# Reading an antibody's interface with Cmr5

The target was Cmr5, a CRISPR type III-B protein from Thermococcaceae: MGLRSLEQERAKFAYDCVSEVRRSGEETQKRYVSYVKSAPALILTNGLGQALAFYLSKMGNGGELEHSAINPEVFEEGEKRAYAFLYSHITGWLAEKMTGGKDPLKVYMEGDSMTAIAITEEALALLNWLKRFGDAMLKKDKNGEG

The starting binder was an antibody Fv: VH: EVQLEQSGAELMKPGASVKISCKATGYSSDSDLTEWIKQRPGHSLEWIGEILPDPTFTYYNEKVKGKVTFTADASSNTAYMQLSSLTSEDSAVYYCARGYSSSSYWGQGTTLTVSS VL: DIELTQSPATLSVTPGDSVSLSCRASQSIRYRLHWYQQKSHESPRLLIKYGKFRASGIPSRFSGSGSGTDFTLSINSVETEDFGVYFCQQAWSKPHTFGGGTKLDIK

Structure prediction before any mutation:
């Protein structure tokens, strides 16, 4: 088996993520596409930590939150599940590639600025692929229809 | 509640091609993504790949590249799997499946026998 | 490809016994593990999705636990209708591989 570039691995992971969302209902798919499209701006304006915290707040999990084990299926179809997918996808990739399995939000908050920059750049790179596959594979709102 | 109905059993000779269909009927809030799974007698389930019919995207297990082609007709809600250059290794039951978010739907299976 | 190892291969029990079936992944698959039951001459039936959630219509005697690499399917008080083969499947990375199965036999 030959080596894959990080870009190829990122694309494959993103494809798998979007395929998972496709198994959910149309409202979850539409919301996920919208949230993936707006995520880079949120991250660049407020930072990755604030973006992840925002997604957590939108999911509305009321108990202890195991960030590394967020499972979108526990959330109701639609907006909450779409945020849970996005959170789980970003943190899953970061846990695998950047933080050695540790909770990426915790590592981001507790790490130095170089760590925060590296994690953020990787999250943005993944989001580019999530956007491309989301646009291609998921149900979304049609332009101007309503 | 979706029902998946597959085409009937096939008896084929080595070297031939066969096309298996999977028609979905009924309503589901789940996706129209169709997976294909192979099960040889006495063996476990083997994931072959999947097709998304509209827009069309396919993913094949590397082990079956060049052997298998997926197509779909979104208007009839039917997915197809074509196997080419058949050998005895292709003798198996083939299943189509959909959905995980609310439930899972499996076709009844299509038995393919490749015999000289 | 991600390899799933199921154990034991065969488990012989008497109705009323409680059992646990193991599925271990060759790498972390987080929560993306599904369990299926296949009875003789039938299509597989989804039992547990995403490690722990029972599929629609599945009796409460079935439960799933685990995350990462180690997963367990538990059947509390086995009934005669539960005999058959149980498969795990990972949905973390394509191809979505299956385990080799655990056959649940009547003792």
């Amino acid at each position: 088996m030959g080596l894959r570039s990080l870009e190829q691995e990122r694309a494959k992971f993103a494809y798998d993520c979007v395929s998972e969302v496709r198994r959910s209902g149309e409202e979850t798919q539409k919301r996920y596409v919208s949230y993936v499209k707006s995520a880079p701006a949120l991250i660049l304006t407020n930072g990755l930590g604030q973006a992840l915290a925002f997604y957590l707040s939108k999911m509305g999990n009321g108990g202890e939150l195991e960030h590394s084990a967020i499972n979108p299926e526990v959330f109701e179809e639609g907006e909450k599940r779409a945020y849970a997918f996005l959170y789980s996808h970003i943190t899953g990739w970061l846990a695998e590639k950047m933080t050695g399995g540790k909770d990426p939000l915790k590592v981001y908050m507790e790490g130095d600025s170089m760590t925060a920059i590296a994690i953020t750049e990787e999250a943005l790179a993944l989001l580019n692929w999530l956007k491309r596959f989301g646009d291609a594979m998921l149900k979304k709102d049609k332009n101007g229809e309503g | 509640e979706v029902q998946l109905e597959q085409s009937g059993a096939e008896l084929m000779k080595p070297g031939a091609s066969v096309k298996i269909s999977c028609k979905a009927t009924g309503y589901s809030s789940d996706s129209d993504l169709t997976e294909w799974i192979k099960q040889r007698p006495g063996h476990s389930l083997e994931w072959i790949g999947e097709i998304l019919p509209d827009p069309t995207f396919t993913y094949y297990n590397e082990k079956v590249k060049g052997k298998v082609t997926f197509t779909a007709d979104a208007s009839s809600n039917t997915a197809y799997m074509q196997l080419s250059s058949l050998t005895s290794e292709d003798s198996a039951v083939y299943y189509c499946a959909r959905g995980y978010s609310s439930s899972s739907y499996w076709g009844q299976g299509t038995t393919l026998t490749v015999s000289s | 490809d991600i390899e799933l190892t199921q154990s034991p291969a065969t488990l012989s029990v008497t109705p009323g016994d409680s059992v646990s079936l193991s599925c271990r992944a060759s790498q972390s698959i987080r929560y993306r593990l599904h369990w299926y039951q296949q009875k003789s001459h039938e299509s597989p039936r989804l039992l547990i999705k995403y490690g722990k959630f029972r599929a629609s219509g599945i009796p409460s005697r079935f439960s799933g636990s685990g995350s990462g690499t180690d997963f367990t399917l538990s059947i509390n008080s086995v009934e005669t209708e539960d005999f058959g083969v149980y498969f795990c499947q990972q949905a973390w990375s394509k191809p979505h591989t299956f385990g080799g199965g655990t056959k649940l036999d009547i003792k």

The site was mostly helical. Along one stretch lay K12, Y15, D16, S19, E20, R22 and R23, flanked by N71 to V74 and by M137. Target residues carry no prefix here, while H: and L: mark the binder's heavy and light chains, each numbered sequentially.

Every structure and outcome that follows was computed, not measured. Each mutant was built on, and compared with, the best design so far, called the reference.

## 1. H:G99→L

According to the prediction, H:G99→L made the binder no better or worse at holding the target. The glycine in CDR-H3 had only grazed R23, whereas the leucine hydrogen-bonded to it through its backbone. But H:S31 lost its contacts with R22 and R23, which may have cancelled the gain. The mutation was set aside.

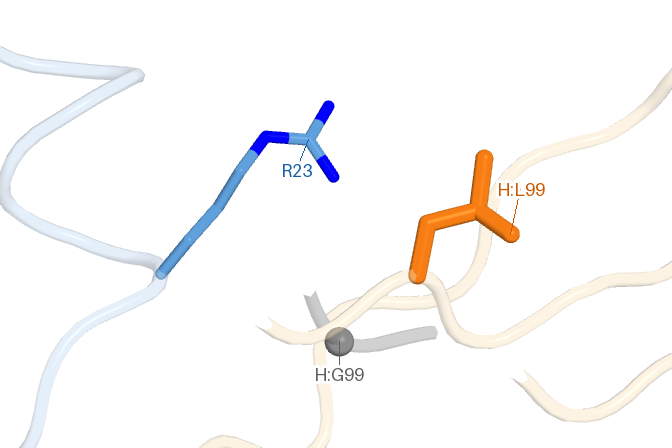
H:G99→L beside R23, with the old side chain gray, the new one orange and target residues blue. In every panel, a dashed line is a polar contact in that particular model; the description keeps to bonds found in a majority of the models.

## 2. L:Y31→F

With L:Y31→F, the binder was expected to bind less tightly, so tyrosine stayed. In CDR-L1, it had rested against N71 and P72 and hydrogen-bonded to E20. Phenylalanine keeps the ring and drops the hydroxyl, suggesting that a polar group mattered here, although the mutant could not be placed reliably.

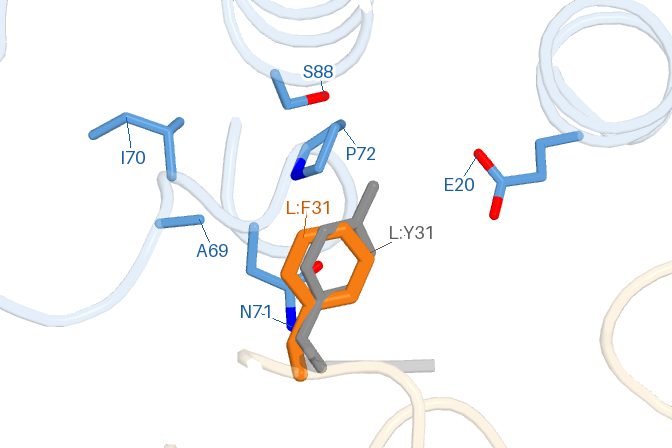
L:Y31→F with E20, N71 and P72.

## 3. L:Y50→H/L:F53→W

Against the reference, L:Y50→H/L:F53→W likely lost on binding and was dropped. These CDR-L2 rings had leaned on E73 and V74, respectively. One shrank and the other grew, but with no dependable model of the complex, neither could be singled out.

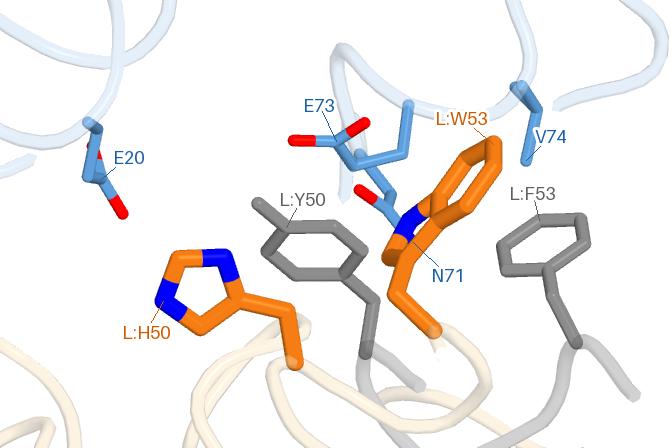
L:Y50→H/L:F53→W near N71, E73 and V74.

## 4. H:L33→D/H:E50→Y/L:Y31→L

In the H:L33→D/H:E50→Y/L:Y31→L mutant, the predicted bond with the target was far weaker than in the reference. H:L33 had lain against R23, and H:E50 had formed a salt bridge with it. Both side chains went, along with the tyrosine that bonded E20. The binding geometry was uncertain, so there was no sign that the new aspartate compensated. Nothing was kept.

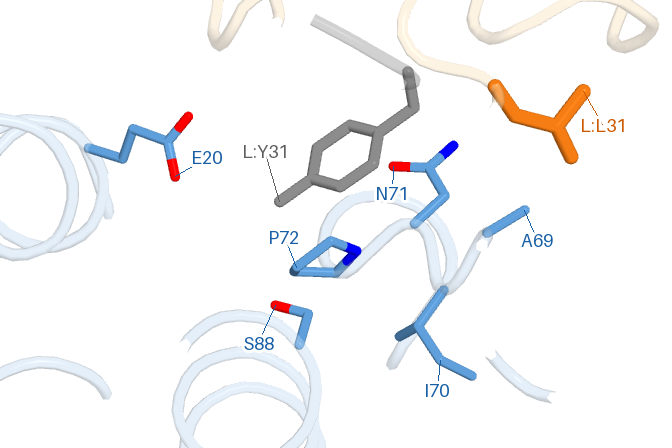
L:Y31→L with E20, N71 and P72.

## 5. H:D54→W/L:W92→Y

The short version for H:D54→W/L:W92→Y: likely much worse binding, and no change of reference. H:D54 had sat just within reach of R22 and K139, while L:W92, in CDR-L3, had pressed against F13. A bulky ring may suit those positive neighbors less well than an acid, but no trustworthy structure emerged to test that idea.

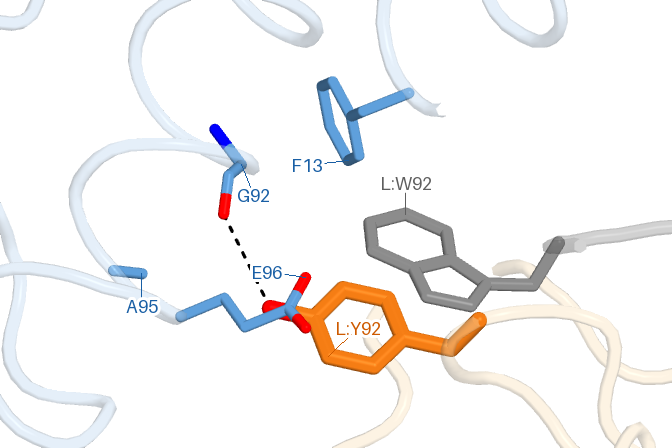
L:W92→Y near F13, G92 and E96.

## 6. H:D30→E/L:Y31→R/L:K94→R

For the H:D30→E/L:Y31→R/L:K94→R mutant, the computed strength of binding shrank sharply, and it was discarded. H:D30 had made no lasting contact, but L:Y31 had held E20, and L:K94 had engaged K12, Y15, D16 and S19. Arginine preserves lysine's charge with a broader tip that might fit poorly. The mutant's placement was unresolved, as was each mutation's share of the loss.

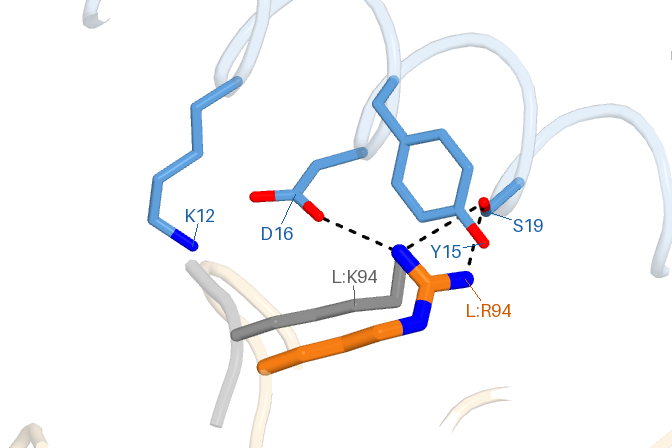
L:K94→R among K12, Y15, D16 and S19.

## 7. L:F53→L/L:W92→F

According to the prediction, L:F53→L/L:W92→F made the binder worse at holding the target. The side chains against V74 and F13 both became smaller while remaining hydrophobic. No convincing arrangement of the complex was found, so the contacts offered no explanation. The reference stood.

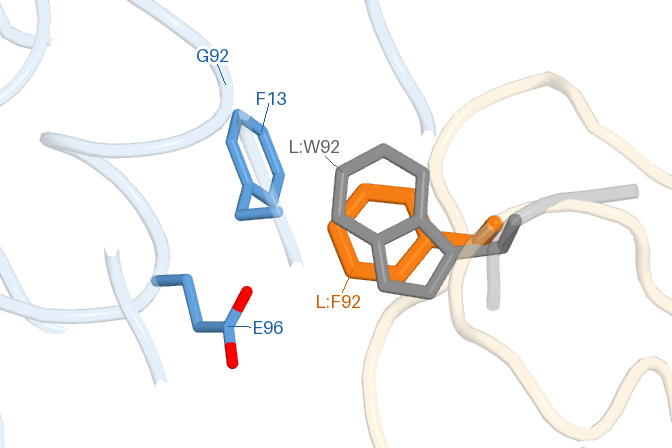
L:W92→F near F13, G92 and E96.

## 8. H:S31→T/H:D54→N/H:Y59→H

With H:S31→T/H:D54→N/H:Y59→H, the binder was expected to bind less tightly, and none was retained. H:S31 had bonded to the backbone of R22, H:D54 had skirted R22 and K139, and H:Y59 had rested on Y15. An added methyl, a lost charge and a smaller ring look mild, yet together they left the binder's position in doubt.

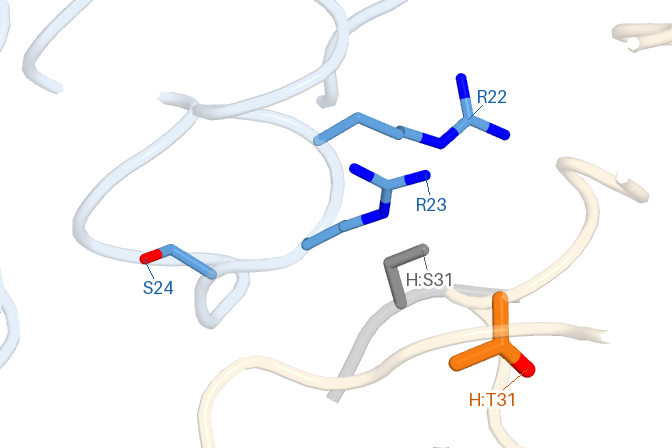
H:S31→T beside R22, R23 and S24.

## 9. H:L52→F/H:G99→L/L:F53→V

Against the reference, H:L52→F/H:G99→L/L:F53→V likely won on binding, and all three were carried forward. In CDR-H2, H:F52 met R22 and M137 as the leucine had, offering a broad face suited to arginine and methionine. H:L99 only brushed R23, and L:V53 loosened the contact with V74. Elsewhere, H:S101 gained a hydrogen bond to S24, while H:S31 slipped off R23. Since H:G99→L alone had tied, the gain probably required at least one of its companions.

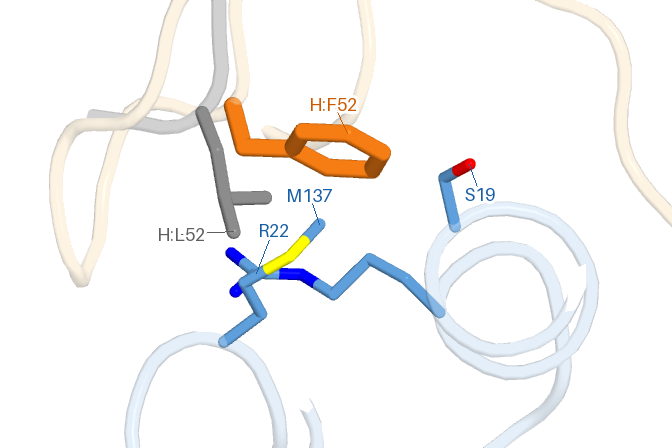
H:L52→F with S19, R22 and M137.

## 10. H:E50→W/H:F52→D

In the H:E50→W/H:F52→D mutant, the modelled bond with the target was far weaker than in the reference, and both mutations were rejected. They removed a salt bridge to R23 and the ring against R22 and M137. No reliable structure resulted, but this was another heavy loss involving H:E50, consistent with R23 needing an acid there.

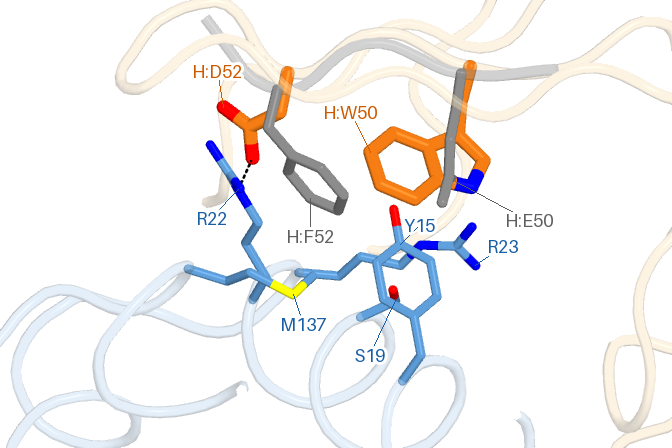
H:E50→W/H:F52→D near R22, R23 and M137.

## 11. H:S101→G/L:W92→Q

The short version for H:S101→G/L:W92→Q: likely better binding, making this the reference. Locally, contacts were lost. Glycine gave up the serine's hydrogen bonds to S24 and E73, and glutamine only skimmed F13 and D16, where tryptophan had rested on F13 and G92. However, H:D32 gained a salt bridge to K139, and H:F57 traded Y15 for A136. Smaller side chains may have let the binder settle differently, though neither mutation was tested alone.

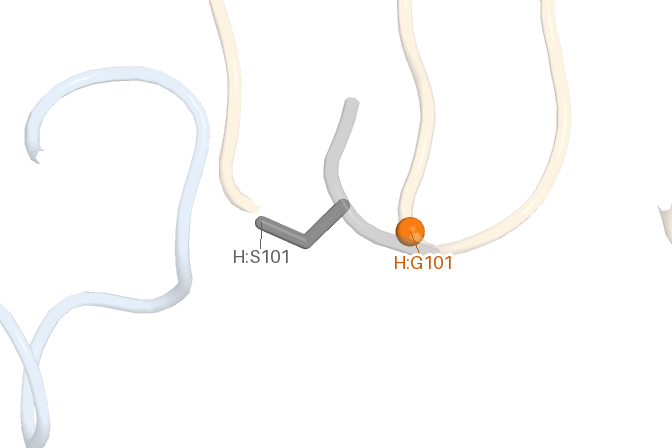
H:S101→G, with the old binder laid onto the new pose and no target residue close enough to draw.

## 12. L:R30→Q

For the L:R30→Q mutant, the predicted strength of binding grew, and it became the reference. The arginine in CDR-L1 had bonded to the backbone of S68 and lain against G92. Glutamine hardly reached S88 and G92, but H:Y59 now packed against K12. The mutation itself earned the credit, though its local contacts did not explain why. Perhaps shedding a long, charged side chain eased the fit elsewhere.

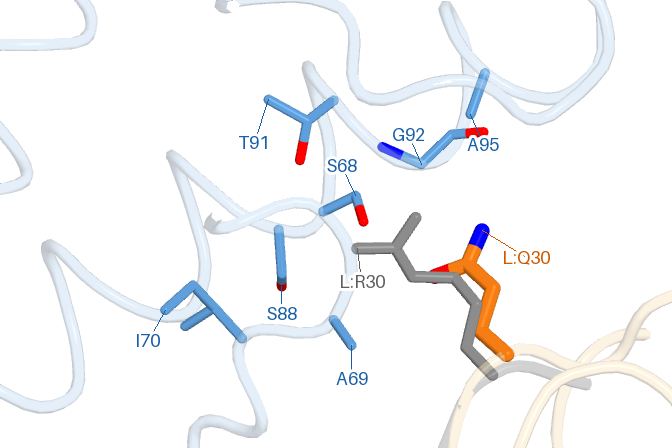
L:R30→Q near S68, S88 and G92.

## 13. H:Y59→I/H:Y100→G/L:Y50→F

According to the prediction, H:Y59→I/H:Y100→G/L:Y50→F made the binder worse at holding the target, so the tyrosines stayed. H:I59 kept Y15 but lost K12, H:G100 gave up the packing on R23 and S24, and L:F50 kept E73 but lost a backbone hydrogen bond to N71. Packing on S19, A136 and Y15 also thinned elsewhere. Like charges drew together, H:D30 with E77 and L:K94 with R23, plausibly adding to the cost.

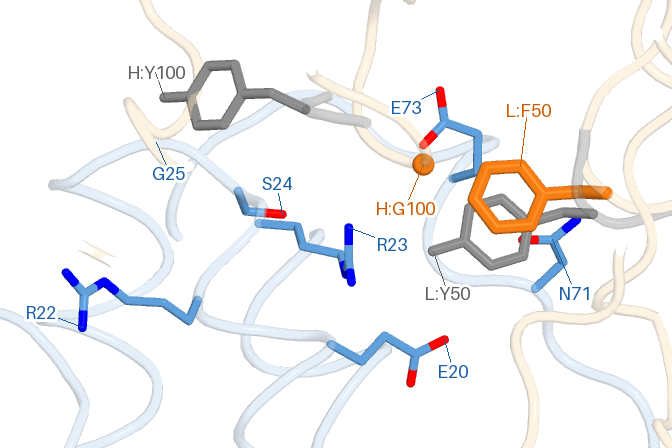
L:Y50→F/H:Y100→G near R23, S24, N71 and E73.

## 14. H:L33→T/H:P55→G/H:Y100→L

With H:L33→T/H:P55→G/H:Y100→L, the binder was expected to bind less tightly, and the set was dropped. H:L33 and H:Y100 had both cradled R23, and their smaller replacements scarcely reached the target. Glycine lost the proline's light touch on R22 and A136, and may have loosened the loop. H:S31 regained R23, but H:F52 left S19. Poorer cover around R23 was one plausible cause.

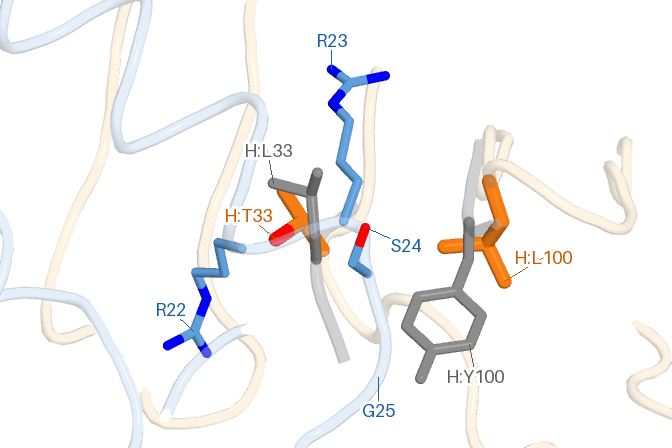
H:L33→T/H:Y100→L around R22, R23 and S24.

## 15. L:S93→G

Against the reference, L:S93→G likely lost on binding, so serine remained. Its hydrogen bond from CDR-L3 to K12 disappeared, leaving only glancing contact with K12 and D16. H:Y59 also came away from K12, suggesting that the small hydroxyl helped hold that lysine in place.

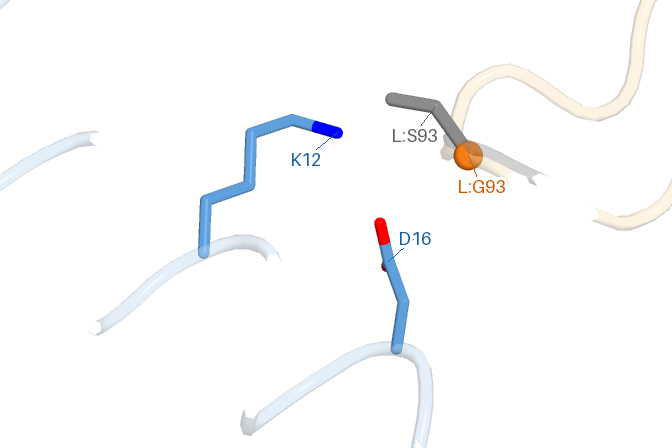
L:S93→G beside K12 and D16.

## 16. L:Q30→Y/L:Y31→H

In the L:Q30→Y/L:Y31→H mutant, the predicted bond with the target was about as strong as in the reference, which was kept. L:Y30 found packing on S68. L:H31 stayed against N71 and P72, exchanging the hydrogen bond to E20 for one to the backbone of I70. Unlike phenylalanine, histidine offered a polar ring, which may explain the tolerance, although its new neighbor could have offset a loss.

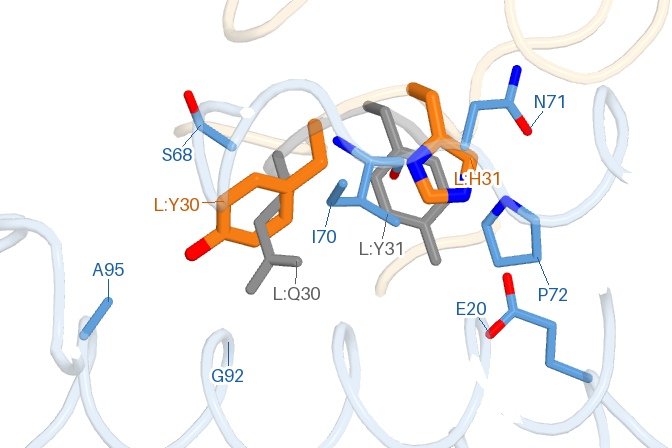
L:Q30→Y/L:Y31→H with E20, S68, I70, N71 and P72.

## 17. L:S93→D

The short version for L:S93→D: likely worse binding, so it was not adopted. Aspartate turned the hydrogen bond with K12 into a salt bridge, but also placed a negative charge beside D16, and H:F52 lost S19. Repulsion may have outweighed the new attraction. Taken with the glycine result, this pointed to a polar but neutral side chain.

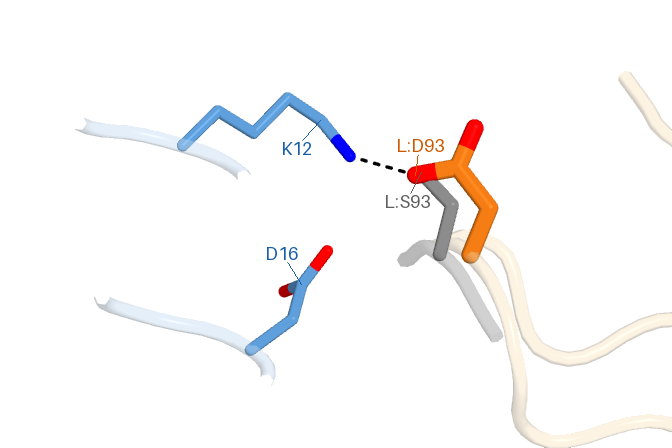
L:S93→D beside K12 and D16.

## The resulting design

The best design overall was mutant 12: VH: EVQLEQSGAELMKPGASVKISCKATGYSSDSDLTEWIKQRPGHSLEWIGEIFPDPTFTYYNEKVKGKVTFTADASSNTAYMQLSSLTSEDSAVYYCARLYGSSSYWGQGTTLTVSS VL: DIELTQSPATLSVTPGDSVSLSCRASQSIQYRLHWYQQKSHESPRLLIKYGKVRASGIPSRFSGSGSGTDFTLSINSVETEDFGVYFCQQAQSKPHTFGGGTKLDIK

It carried H:L52→F/H:G99→L/H:S101→G/L:R30→Q/L:F53→V/L:W92→Q. It was predicted to bind far better than the start, with moderate confidence in the modelled interface.

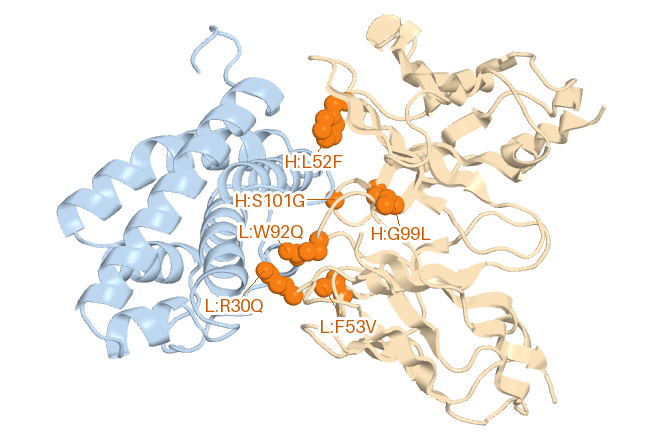
The final complex, with the target pale blue, the binder pale orange and side chains that differ from the start as orange spheres.

## What this target wanted

The predictions favored enclosing R23, with acids at H:E35 and H:E50, bulk at H:L33 and H:Y100, and backbone hydrogen bonds from H:L99 and H:G101. Aromatic rings at H:F52, H:F57 and H:Y59 covered R22, M137, Y15 and K12. Most of this rested on modelled contacts and combined mutations, so individual contributions remained uncertain.

On the light chain, the models favored a hydrogen-bonding ring at L:Y31 and a small, neutral hydroxyl at L:S93. Positive side chains at L:R32, L:K49 and L:K94 paired with E20, E73 and D16, respectively, while L:Y50 held N71 and E73. At L:Q30, glutamine beat arginine, and the large rings once at L:V53 and L:Q92 appeared dispensable.

The predictions argued against stripping acids or packing from around R23, removing the polar groups at L:Y31 or L:S93, and reaching for K12 with an acid that also sat beside D16.